# Designing a nanobody against NusB

The target is NusB from a Rhodospirillaceae bacterium, a transcription antitermination protein that helps RNA polymerase read through termination signals. The site is a largely helical surface where hydrophobic side chains lie among polar and charged ones, with loops alongside.

Target sequence: MTQQNEKATGGSFAAKRLTRLVAVQALYQASYDEEDLGTILKRCLSESDAILNDEESGGERIGEKPDAQLLSQITQGVTQHRAALEEILAGALSEKFSAGRMEILLKTILLAGVFELHHHAEIPAGVIISDYVDVTHAFFNTKEPGLVNAVLDRLAKALRS

Starting nanobody: QVQLVESGGGLVQPGGSLRLSCAASRSIRRFVRVGWYRQAPGKERESVASHFSFLFTDYADSVKGRFTISRDNAKNTVYLQMNSLKPEDTAVYYCTTRDLVTLEESWGQGTQVTVSS

In silico complex, binder last:
């Protein structure tokens, strides 16, 4: 499945793309919150389900639920492998991230992408990259989606050769 | 598609205050991002304030400490409180949203803010 075909089908936002967006939100919260990751994940899943079943939308379900297993794999995997992932990411970038919230959010997206490229070999790299570029579009409107695409593409070639 | 209608703009003296409102045609809880952009004549649109659901609120450096974004989920309304207004804040202000599921971006038609003595 290509990135263009996913955009052409419009409303077929895969449960995996939503899962990756929620994973980024959860990982960001875990960076600033002393709450245990399991509590954060449970809350994120519950809120996502409430939004998908919002009665103000006429009660109609809007899309599929996040994949709880994939969500757990990404969030726990990034947390467990953080130092190694940061080292891999630093090698692909010429500048370090600042402490700004937007910069940390961008770093979080990249760490999740690097994790999946490295540890989810069964998922095609193009699918992973396309989904994290889409997730980046949820928060950023200018150069950041292009940066994510370039960095993850470069790392996919290094990690999956 | 969501409809967004801004209001509350107008003419104000430097140092004054205005509160912009953005009424949404559906629940604002569904948006991963709600925010305000502005565009002065001859300039590019720039982000003023963004609220990212479950994350944080971000402000342009030029408005930090003076502007506050807020929301009322019960009224499906987003606000921008603008204090200590400067002539440089003169612009058309646009409300924007990004849907959590579809990632579609929506924009209002804008409201004019003019800061002049």

All structures and outcomes here are computed, so they predict binding and do not measure it. Residues are numbered sequentially along each chain, not by an antibody scheme. Each mutant is compared with its parent, the best design so far.

Mutant 1. F52M changes a residue in the binder's CDR2 loop that rests on the target's Met102 and Phe139. Predicted binding is essentially unchanged, and the parent stays. Methionine keeps both contacts, while binder Phe54 picks up target Gln25. A sizeable hydrophobic side chain seems able to serve here without a ring.

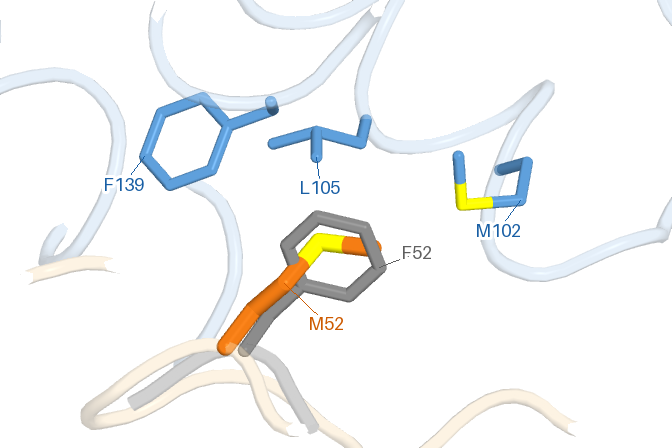
F52M beside target Met102, Leu105 and Phe139, with the old side chain gray, the new one orange and target residues blue. Throughout, dashed lines are the polar contacts of just the one model drawn; the text counts only contacts that most of the models share.

Mutant 2. S27D replaces a CDR1 serine that lies against target Glu56 and makes a backbone hydrogen bond to it. The change is predicted to impair binding and is dropped. Aspartate finds no lasting partner, perhaps because this acidic stretch of the target repels it.

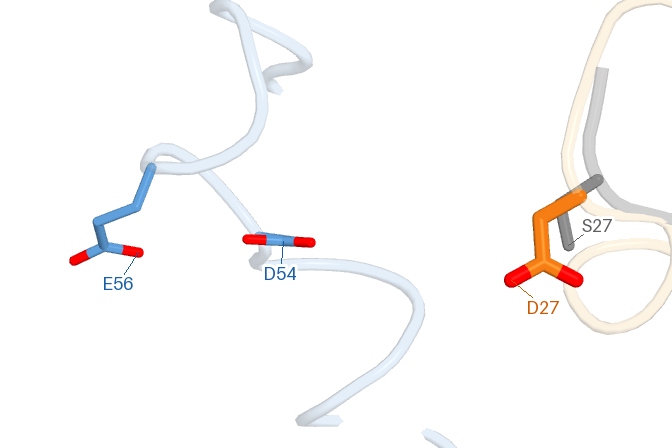
S27D with target Asp54 and Glu56.

Mutant 3. V32A shortens a CDR1 side chain that contacts target Phe139. The result is a predicted loss, so valine stays. Alanine only grazes target Ala138 and Phe139. Binder Phe54 and Val101 gain contacts with target Gln25 and Ile62, respectively, but these apparently cannot make up for the looser fit.

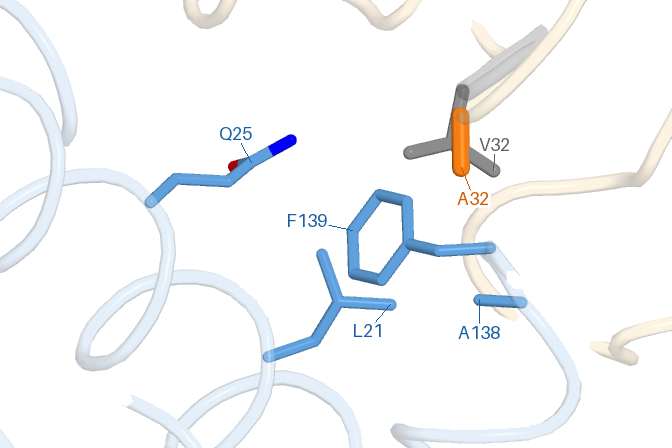
V32A with target Leu21, Gln25, Ala138 and Phe139.

Mutant 4. E105Q removes the charge from a CDR3 residue that just brushes target Asn141. It is predicted to be tolerated, without benefit, and is not kept. Glutamine makes the same marginal contact, suggesting that this charge matters little.

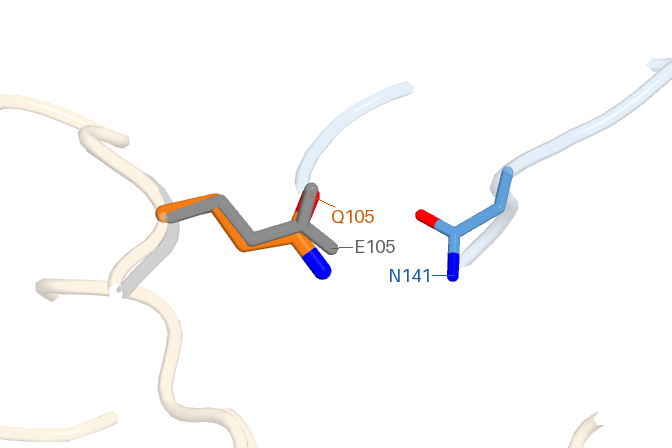
E105Q with target Asn141.

Mutant 5. L100V trims a CDR3 leucine nestled against target Leu18, Leu21 and Ile51. Predicted binding stays about level, and the parent is retained. Valine reaches only Leu21, so the other hydrophobic contacts appear dispensable in this design.

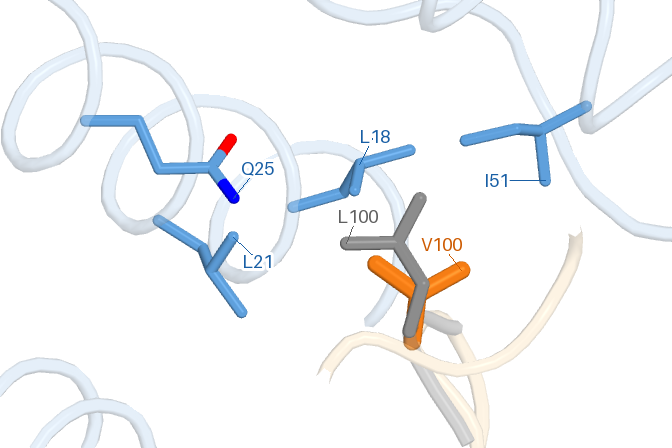
L100V with target Leu18, Leu21, Gln25 and Ile51.

Mutant 6. F54K and F56W alter CDR2 together. Phe54 leans on target Glu47 and makes a backbone hydrogen bond to Gln29, while Phe56 sits against target Tyr28, Arg101, Met102 and Leu105. The pair is predicted to be severely damaging and is discarded. The nanobody can no longer be placed reliably on the target. Added charge or bulk could be responsible, but this mutant cannot separate them.

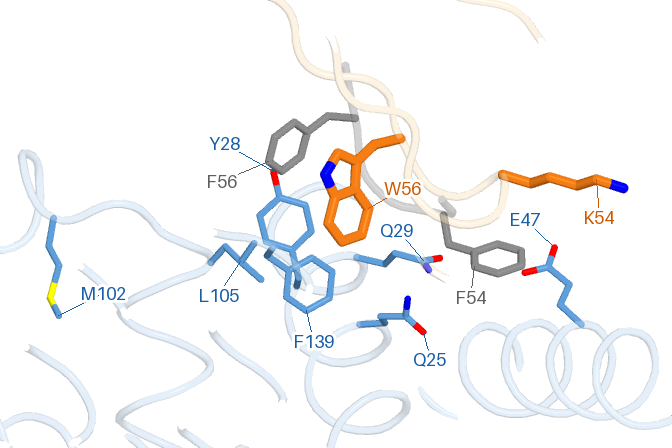
F54K and F56W with target residues including Tyr28, Gln29, Glu47 and Met102.

Mutant 7. F52G removes the CDR2 side chain that meets target Met102 and Phe139. Predicted binding is sharply reduced, and phenylalanine stays. No dependable bound structure emerges. Since methionine is tolerated here, the likely cause is lost hydrophobic bulk, possibly compounded by glycine's flexibility.

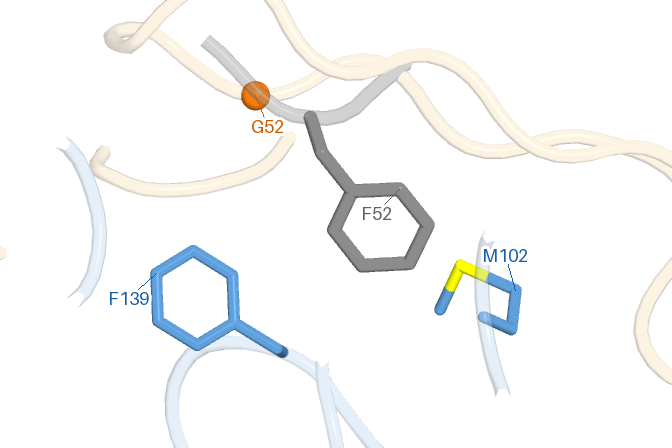
F52G with target Met102 and Phe139.

Mutant 8. F54L puts leucine in place of the CDR2 phenylalanine that touches target Glu47 and bonds through its backbone to Gln29. This is predicted to improve binding, and the mutant becomes the parent. Leucine preserves both interactions and also contacts target Gln25 and Cys44. Its smaller, branched side chain may fit better against these helices than a flat ring.

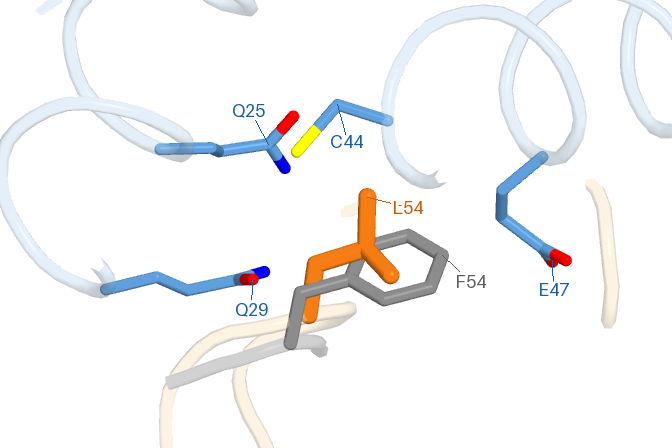
F54L with target Gln25, Gln29, Cys44 and Glu47.

Mutant 9. R33W replaces a CDR1 arginine hydrogen-bonded to target Asn141, and L55G removes a CDR2 side chain lodged among target Gln25, Tyr28, Leu105 and Phe139. A large predicted loss follows, and neither is kept. The bound arrangement is too uncertain to assign contacts. Vacating a hydrophobic patch is a plausible cause, but so is trading a polar partner for bulky tryptophan.

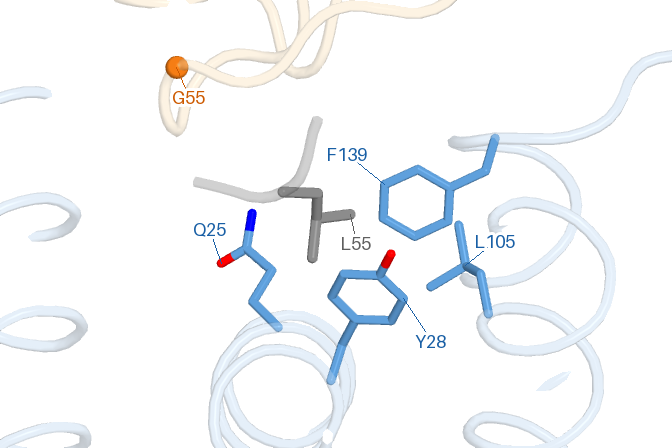
L55G laid onto the parent's pose, with target Gln25, Tyr28, Leu105 and Phe139.

Mutant 10. T57D changes a CDR2 threonine that has no consistent contact with the target. It is predicted to boost binding and is carried forward. Aspartate only skims target Arg101, and binder Ser27 stops resting against target Glu56. Attraction to the arginine may help, but the contacts do not clearly explain the gain.

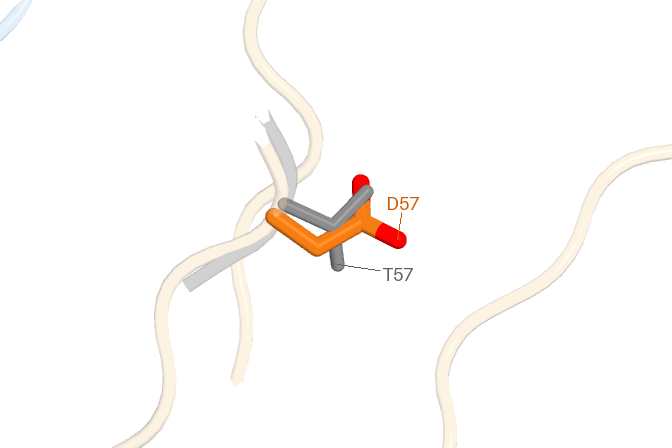
T57D, with no target residue near enough to be drawn.

Mutant 11. F52Y and D58K change CDR2 residues that both touch target Met102, with Phe52 also meeting target Phe139. Together they are predicted to diminish binding greatly, so the parent stands. The modelled complex is unreliable. A hydroxyl may be costly in these hydrophobic surroundings, or the reversed charge may be unfavorable, and neither change can be blamed alone.

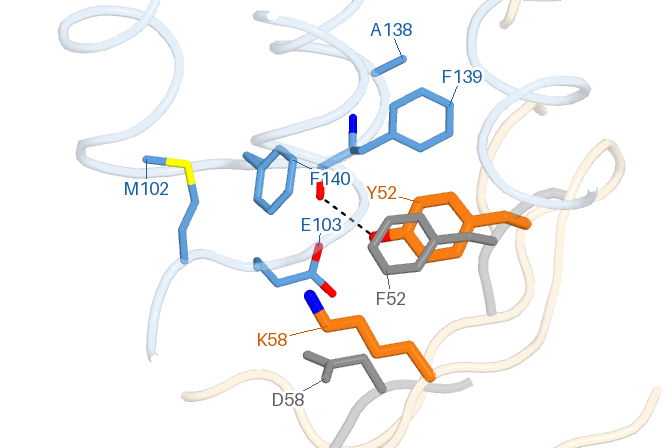
F52Y and D58K with target Met102, Glu103, Ala138, Phe139 and Phe140.

Mutant 12. F56W, now by itself, enlarges the CDR2 ring lying against target Tyr28, Arg101, Met102 and Leu105. The predicted loss is large, and the change is rejected. No convincing placement is found, suggesting that tryptophan is too big for this space. That could suffice to explain mutant 6, although the effect of F54K remains unknown.

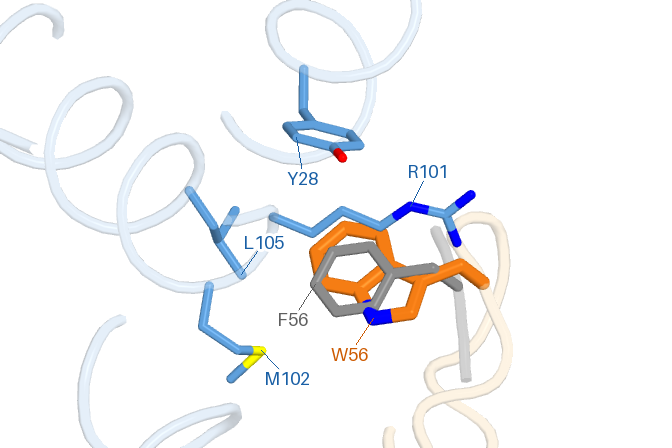
F56W with target Tyr28, Arg101, Met102 and Leu105.

Mutant 13. R30G removes a CDR1 arginine hydrogen-bonded to target Ser57, while L100R replaces the CDR3 leucine on target Leu18, Leu21 and Ile51. The combination is predicted to be advantageous and becomes the parent. Gly30 lightly touches target Ile51, Glu55 and Arg61. Arg100 retains target Leu18 and Ile51 and adds a hydrogen bond to Ser48, as suits a long side chain with a polar tip. Elsewhere, binder Arg29 meets target Ile51, and binder Asp99 forms a salt bridge with target Arg61, though binder Arg26 also comes near that positive charge. The gain may come from either change or from the wider rearrangement.

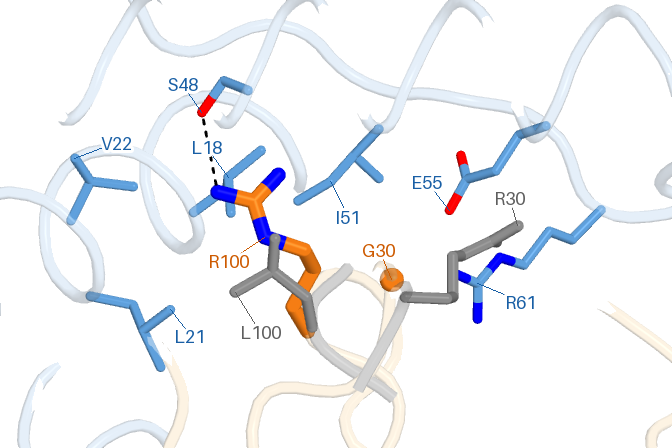
R30G and L100R with target residues including Leu18, Ser48, Ile51, Glu55 and Arg61.

Mutant 14. R100Y exchanges the CDR3 arginine that contacts target Leu18, Ile51 and Ser48. Predicted binding is about the same, so arginine remains. Tyrosine lies against all of these plus Leu21 and also hydrogen-bonds to Ser48. Binder Ser27 gains packing and a backbone hydrogen bond with target Glu56, while binder Arg29 loses target Ile51. A positive charge therefore seems unnecessary at position 100.

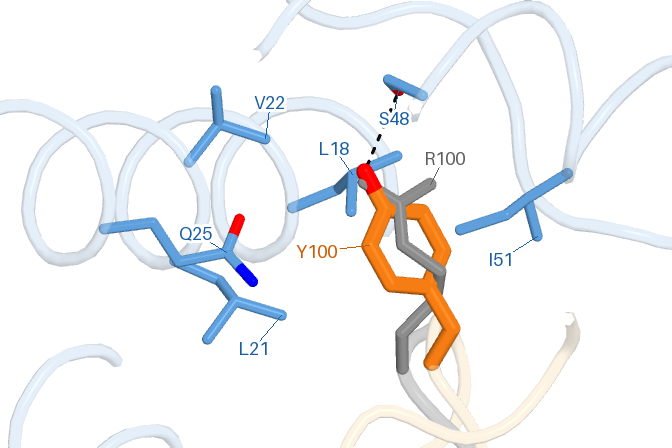
R100Y with target residues including Leu18, Leu21, Ser48 and Ile51.

Mutant 15. S27F replaces the CDR1 serine, which in this parent hydrogen-bonds to target Asp54. The change is predicted to be roughly neutral and is not adopted. Phenylalanine lies along target Asp54, Gly58 and Glu60, with a backbone hydrogen bond to Glu60. These contacts may simply offset the one given up.

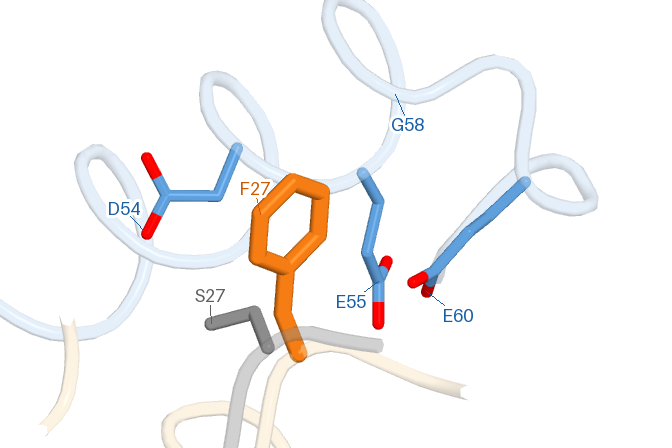
S27F with target Asp54, Glu55, Gly58 and Glu60.

The best design overall is mutant 13, carrying R30G, F54L, T57D and L100R. Its predicted binding is greatly improved over the start, and its interface is modelled with confidence.

Final nanobody: QVQLVESGGGLVQPGGSLRLSCAASRSIRGFVRVGWYRQAPGKERESVASHFSLLFDDYADSVKGRFTISRDNAKNTVYLQMNSLKPEDTAVYYCTTRDRVTLEESWGQGTQVTVSS

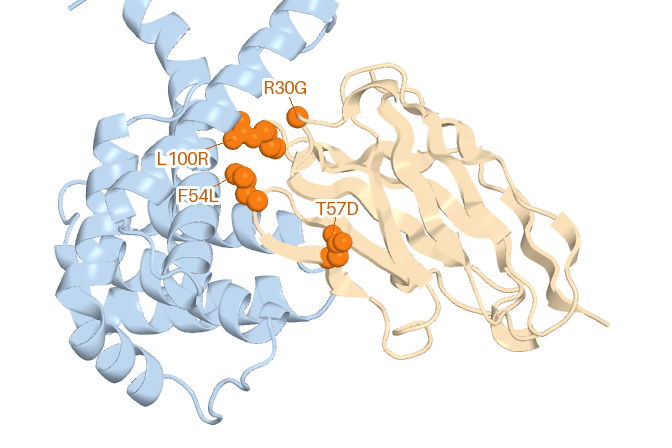
The final complex, with the target pale blue, the binder pale orange and side chains that differ from the start as orange spheres.

The predictions favor a closely fitted hydrophobic core, with binder Val32, Phe52, Leu55 and Phe56 covering the target patch around Tyr28, Met102, Leu105 and Phe139. Position 32 prefers valine to alanine, 52 accepts phenylalanine or methionine, and 56 strongly prefers phenylalanine to tryptophan. Beside them, leucine is favored over phenylalanine at 54, and aspartate over threonine at 57.

Position 100 is more permissive: valine matches leucine, and tyrosine matches arginine, which is favored in combination with Gly30. The final model also has polar links from binder Tyr37, Arg98 and Asp99 to target Asn141, His137 and Arg61, respectively, though no mutant changes those binder residues.

The predictions argue against glycine at 52, tryptophan at 56 and aspartate at 27, near the target's acidic stretch. They also disfavor R33W with L55G, and F52Y with D58K, each judged only as a pair. Above all, they favor keeping the core filled without crowding it.